# Designing a minibinder against excinuclease ABC subunit B

How does a small protein hold on to the exposed edge of a β-strand? Backbone hydrogen bonds can align the partners, but any strand offers those. Recognition also takes side chains suited to the surroundings, here a mix of charged, polar and nonpolar groups on neighbouring loops and a helix.

The target is excinuclease ABC subunit B from Paracoccaceae, possibly a single domain of it: MTPRLAALVCLLATPATAWDFSPKPVCTLSNDDGETSVRVTHDPRLDLPYAIQITRQTDTWTQSPVFALRFDGPRSLTISTDRHQLSPDTSTVSVQDRGFGNVLDGIAFGHTATAFLGDQSTTFSTTGAKSAVEQFRNCSTALGV

The starting binder has 68 residues: MKKVDLIVKTEYGEEYVTLEKGKYINFQNQRLKAERYEEEGDYATIYAIDENGNRVEPKFEREDVEKV

Predicted structure:
């Protein structure tokens, strides 16, 4: 009698898994699909400890008064602000804030997200991000160990 | 805005929310200060401000929302 359940483990390389979590040097949640790169960070030593950076890799942003993130999926949600900044080369829009709960929920539970700056936009997948978001939230709420 | 009681159906179950202008709701583990609720066409939208001052607008299919 030989129950063998070996087998399909070698398919666990997941090159299409877009979202990643790293605890160092600060808690970081990231995604890079070749067109759009997203980084979310938490550094509790800063007055505005959360940041998101959204980089267009084959284009740039033109400044506009309002930046918005729209999450589409089972939990559809739009978040907008006028507190964004552009990088000097205008490839990256960034926002810093005291909390990112709505952003993290949008990433964890959505299917796609679209960043808007005026009439320009870029869309990226949030499918499969839930586990990385959970790790980010656990890292973010840990006392500074 | 008048007081509005909603049941919102999600993939994770039903969420009960009571909206009154200027009152905080707990929605998806976030505190949002409700400003307005609108139904238009096939959609319902809550208009709110989060604790950081950002405008936050959750949107639902009309069929997933029930007024109580």

Every structure and outcome here comes from computation, and none from a laboratory measurement.

At the start, the backbones of binder Arg55, Glu57 and Lys59, in strand 6, pair with target Ser80, Thr78 and Ser76. Binder Asn52 and Asn54 meet the area around target Asp97. Each step makes one or more swaps in the incumbent, the best design so far.

## 1. N52G

Is the N52G variant predicted to be at least as good as the incumbent?

Result: No, it falls short. Binder loop residue Asn52 rests against target Asp97 and hydrogen-bonds to the backbone of Gly99. Glycine loses both, though its backbone bonds to target Arg83. Binder Asp50 also ends up near the like-charged Asp97. Lost packing and repulsion probably both contribute.

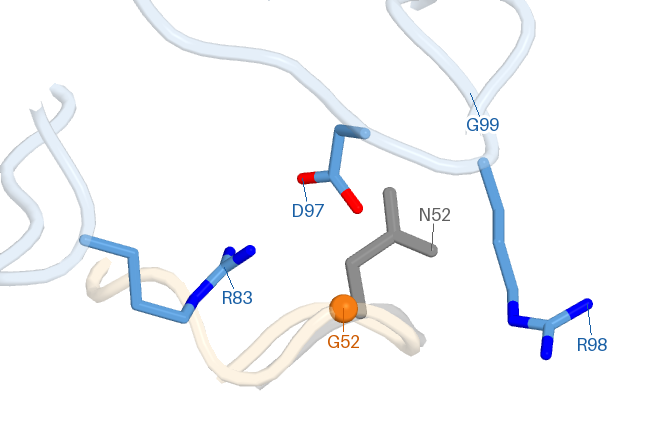
N52G beside target Arg83, Asp97, Arg98 and Gly99, with the old side chain gray, the new one orange and target residues blue. Each close-up shows one of several predicted models, with close polar atoms joined by dashes; the discussion ignores those that don't recur across predictions.

## 2. E57S

After E57S, is the binder expected to attach better?

Result: No, about as before. Serine keeps glutamate's backbone pairing with target Thr78, so the acidic side chain seems dispensable. The incumbent stays.

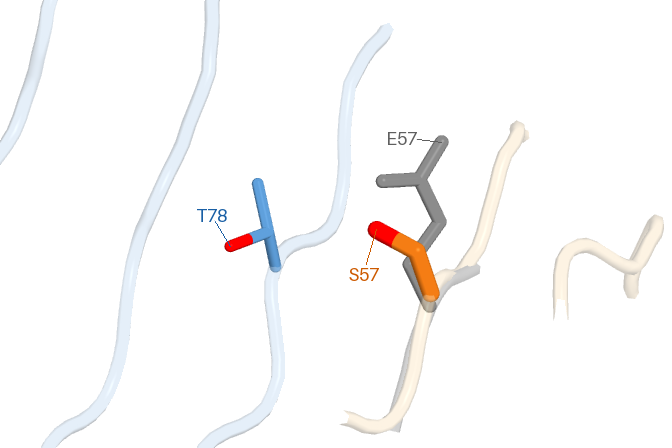
E57S beside target Thr78.

## 3. Q30A/N52M/V56L

With Q30A/N52M/V56L, is predicted binding tightened or loosened?

Result: Greatly loosened, by the look of it. In the incumbent, binder Gln30 touches target Asn102, Asn52 meets Asp97 and Gly99, and Val56 sits against Leu77, Ile79 and Asn102. The variant cannot be placed reliably, so no single swap can be blamed.

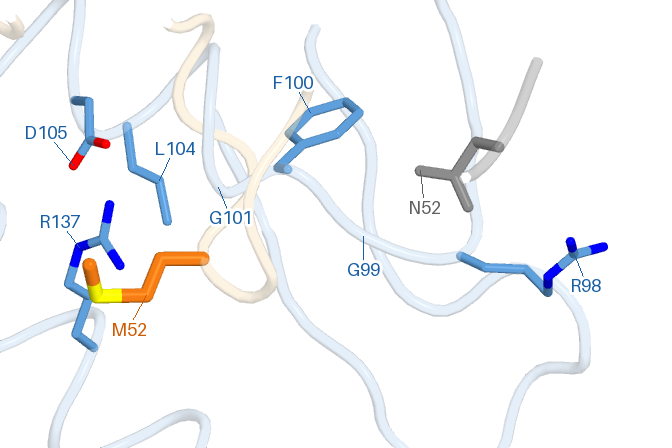
N52M, with the variant laid onto the earlier pose, near target Arg98, Gly99, Phe100 and Gly101.

## 4. R55I

Would the R55I variant be expected to lose grip on the target?

Result: No, its predicted grip is about the same. Isoleucine pairs with target Ser80 through its backbone, as arginine does. Binder Asn54 adds a hydrogen bond to target Thr81, but not enough changes to displace the incumbent.

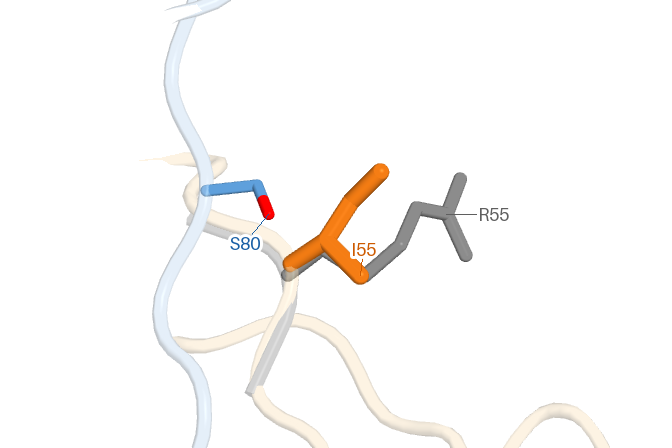
R55I beside target Ser80.

## 5. Y12R/R55F/E57Y

Does Y12R/R55F/E57Y reach the incumbent's predicted standard?

Result: No, it falls far short. Binder Tyr12, which grazes target Arg75, becomes positively charged, while both strand positions pairing with target Ser80 and Thr78 become aromatic. Repulsion or crowding is conceivable, but no dependable binding arrangement emerges to distinguish them.

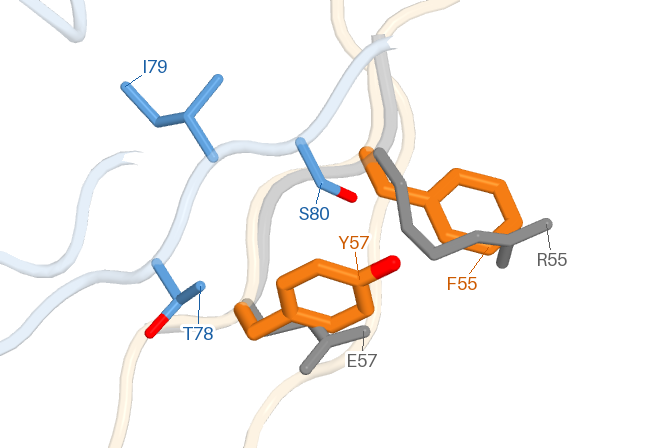
E57Y and R55F, with the variant laid onto the earlier pose, beside target Thr78, Ile79 and Ser80.

## 6. R55H

Does R55H improve the modelled attachment?

Result: No, it is much as before, and the incumbent stays. Histidine preserves the backbone pairing with target Ser80, which needs no particular side chain.

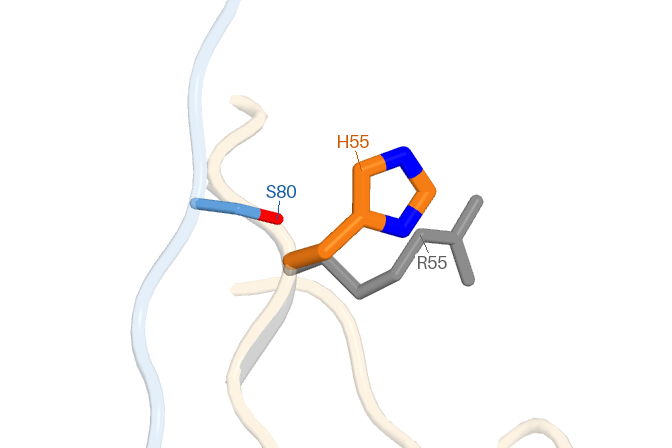
R55H beside target Ser80.

## 7. E11Y

Does E11Y tighten or loosen the computed binding?

Result: It tightens it greatly, giving a new incumbent. Binder loop residue Glu11 only brushes target Pro74. Tyrosine lies against Pro74, Arg75 and Phe109 and hydrogen-bonds to the backbone of Arg75. A broad ring plausibly suits these surfaces better than a carboxylate, which is costly to strip of water.

Its neighbours engage too: binder Lys9 makes a backbone hydrogen bond to target Arg75, and binder Tyr12 both touches and hydrogen-bonds to Asp105 on the target's helix.

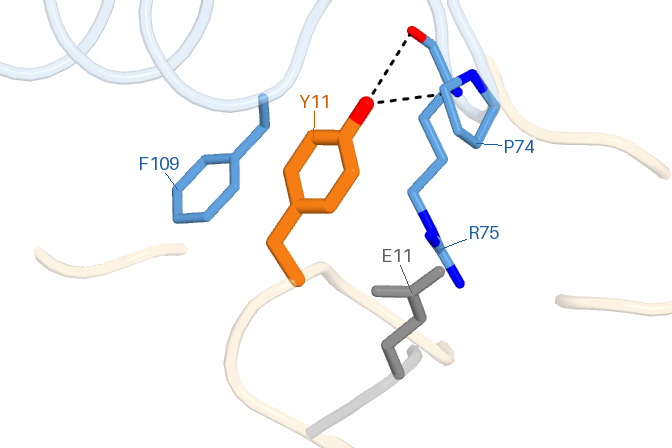
E11Y, with the old binder laid onto the new pose, beside target Pro74, Arg75 and Phe109.

## 8. R55H

With Tyr11 now in the binder, would R55H cost it any predicted grip?

Result: No, its grip is expected to tighten, and His55 is carried forward. The pairing with target Ser80 is unchanged, while binder Asn52 gains a hydrogen bond to the backbone of target Arg98. The link between these is unclear, but comparison with step 6 suggests that a swap's value can depend on its background.

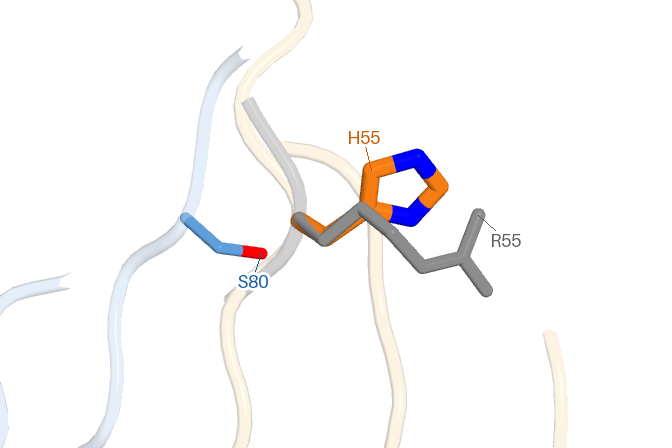
R55H beside target Ser80.

## 9. P58L

Is the P58L variant modelled as at least the incumbent's equal?

Result: Yes, it matches it, without replacing it. Proline and leucine at this strand position both offer a nonpolar surface to target Leu77.

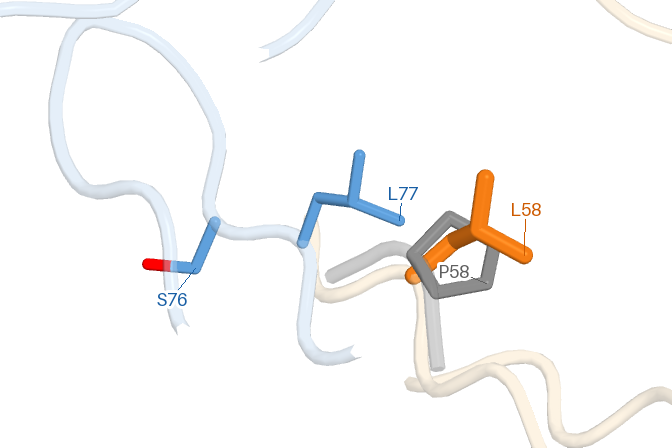
P58L beside target Ser76 and Leu77.

## 10. N52Y

Is attachment predicted to be better after N52Y?

Result: No, about the same, so Asn52 stays. Tyrosine keeps the backbone bond to target Arg83 and the contact with Asp97, but trades asparagine's hydrogen bonds to the Arg98 and Gly99 backbone for packing against those residues. Taken with step 1, this suggests that the position benefits from a side chain covering this patch in either way.

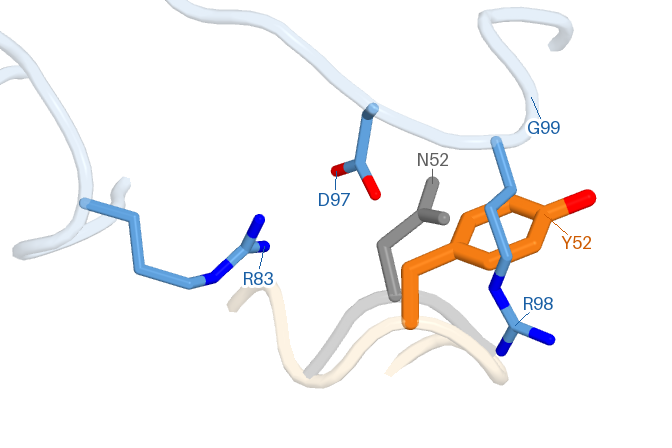
N52Y beside target Arg83, Asp97, Arg98 and Gly99.

## 11. N29K/P58L/E61P

Is binding expected to be tighter or looser with N29K/P58L/E61P?

Result: Tighter, it appears, and all three swaps enter the incumbent. Binder loop position 29 has no lasting target contact before or after, and position 58 still meets target Leu77. Pro61 settles against target Pro74, which Glu61 hardly reaches. Binder Tyr11 meanwhile gives up Pro74 and its hydrogen bond to Arg75.

The contact between prolines is a plausible source of the gain, since P58L alone changes little. Still, neither E61P nor N29K is tested by itself.

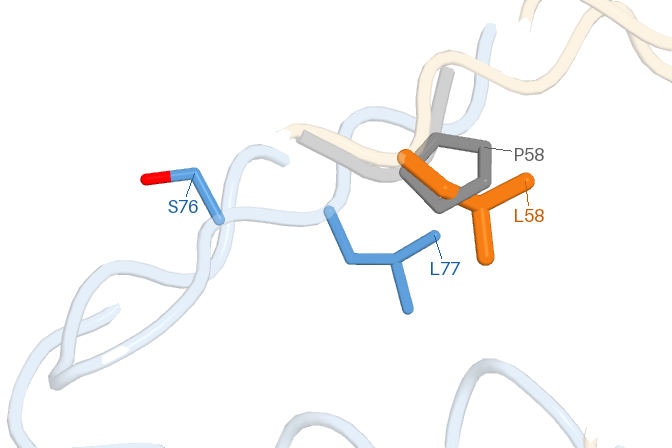
P58L beside target Ser76 and Leu77.

## 12. L58F

If the L58F variant were made, should we expect a weaker grip?

Result: No, the predicted grip holds level, and Leu58 stays. Phenylalanine also covers target Leu77. Binder Gln30 leaves target Gly101 and takes over from binder Asp50 in bonding to Asn102, with no evident net benefit.

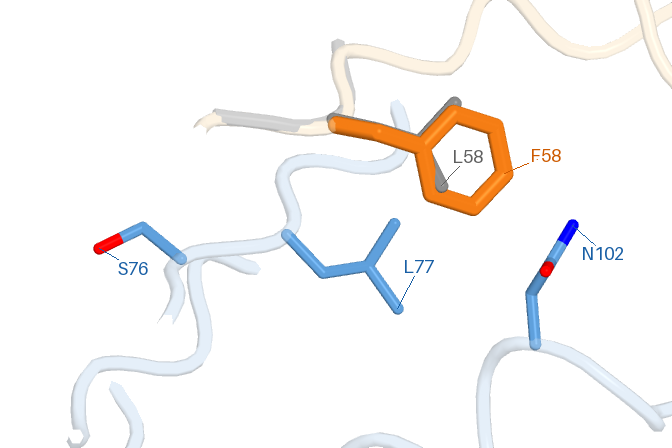
L58F beside target Ser76, Leu77 and Asn102.

## 13. E57T

Does E57T clear the bar set by the incumbent's predicted binding?

Result: No, it misses by a wide margin. Glu57 pairs with target Thr78, whereas threonine pairs with Ser80 and adds a further hydrogen bond to it. The binder shifts: Lys9 loses its backbone bond to target Arg75, Gln30 leaves Gly101 and Asp50 leaves Asn102, although Tyr11 regains its earlier contacts.

The altered strand alignment probably explains the loss. Why threonine prompts it, when serine did not in step 2, is not apparent from the contacts.

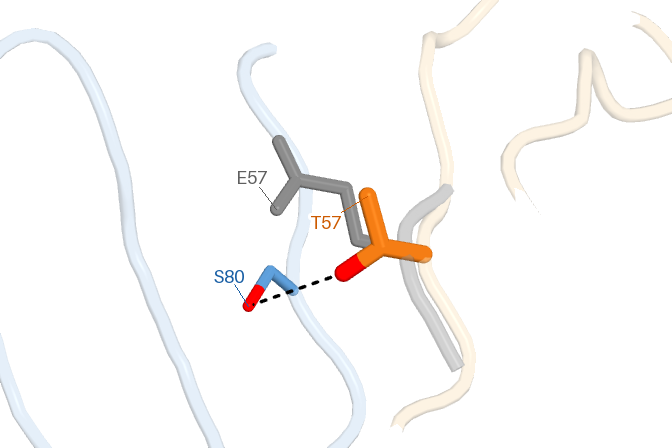
E57T, with the old binder laid onto the new pose, beside target Ser80.

## 14. D50L/N54S/V56L

Does the binder attach better in the model after D50L/N54S/V56L?

Result: No, it attaches less well. Leu50 cannot make Asp50's hydrogen bond to target Asn102. Asn54 touches target Ile79 and bonds to Thr81, Arg83 and Asp97, but the shorter serine keeps only Arg83. Leu56 makes fuller contact with target Leu77 and Asn102 than valine does, while binder Asn52 loses Asp97. The thinner polar network may outweigh the added packing, though the swaps cannot be judged separately.

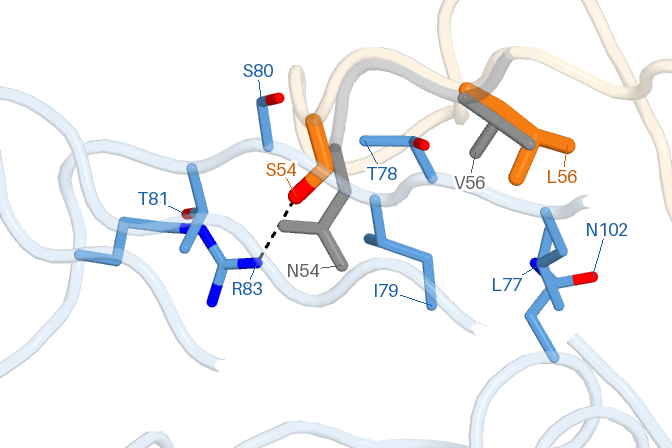
N54S and V56L near target Leu77, Ile79, Thr81, Arg83 and Asn102.

## 15. Y12H/E57Q/P61T

Which way does Y12H/E57Q/P61T move predicted binding, tighter or looser?

Result: Much looser, it seems. His12 retains tyrosine's contacts with target Asp105 and adds Phe109. However, Gln57 pairs with target Ser80 instead of Thr78, and Thr61 gives up Pro74, merely skimming Ser76. The binder shifts and sheds the same contacts as in step 13. Misalignment is again a likely cause, though no one swap is isolated.

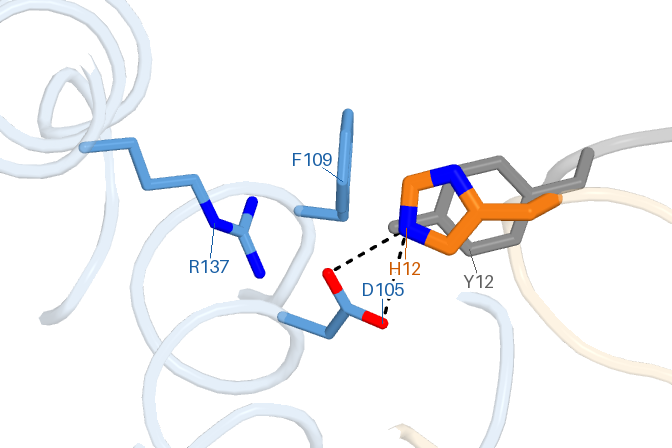
Y12H beside target Asp105, Phe109 and Arg137.

## 16. Y12L

Would Y12L be expected to loosen the binder's grip?

Result: Yes, greatly. Tyr12 lies against target Asp105 and hydrogen-bonds to it. Leucine has no side-chain donor for that carboxylate and makes no consistent target contact. Binder Gln30 and Lys59 also lose their packing with target Gly101 and Ser76. Losing the hold on the helix appears to unsettle the wider interface.

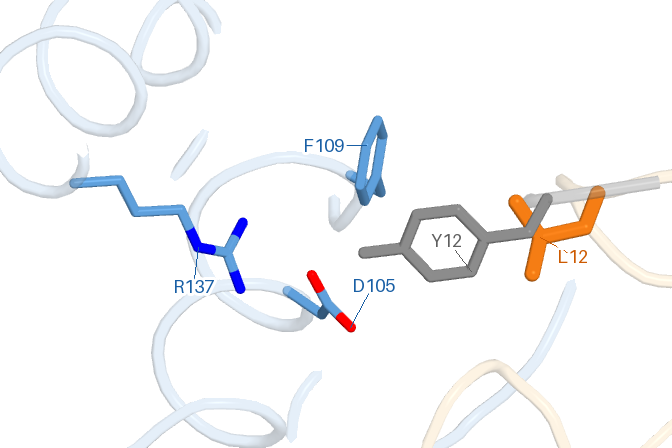
Y12L beside target Asp105, Phe109 and Arg137.

## What the target asks of a binder

The best design overall comes from step 11 and carries E11Y/N29K/R55H/P58L/E61P. Its interface is modelled with confidence, and it is predicted to bind far better than the start.

Its sequence is: MKKVDLIVKTYYGEEYVTLEKGKYINFQKQRLKAERYEEEGDYATIYAIDENGNHVELKFPREDVEKV

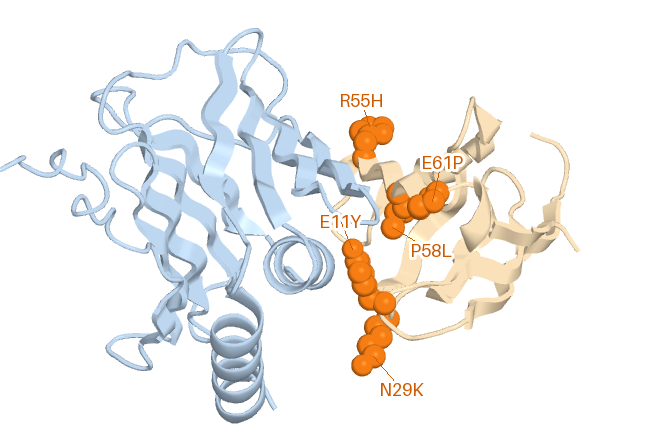
The whole final complex, with the target pale blue, the binder pale orange and side chains that differ from the start as orange spheres.

The predictions favor a binder strand whose positions 55, 57 and 59 pair with target Ser80, Thr78 and Ser76. Position 55 accepts varied side chains, with histidine preferred over arginine once Tyr11 is present. Position 58 needs no more than a nonpolar contact with target Leu77, whether from proline, leucine or phenylalanine.

At one end of the strand, they favor binder Tyr11 against target Arg75 and Phe109, the clearest single gain, and a hydrogen-bonding ring at position 12 against Asp105. In the final model, binder Pro61 covers target Pro74, while Lys9, Phe60 and Asp64 gather around Arg75, the last in a salt bridge.

At the other end, they favor asparagine or tyrosine at binder position 52, against target Asp97 through Gly99. They also support keeping the polar contacts of binder Asn54 and Asp50, though these are only tested together with another swap.

The predictions disfavor glycine at 52, leucine at 12, and changes such as threonine at 57 that move the strand out of alignment.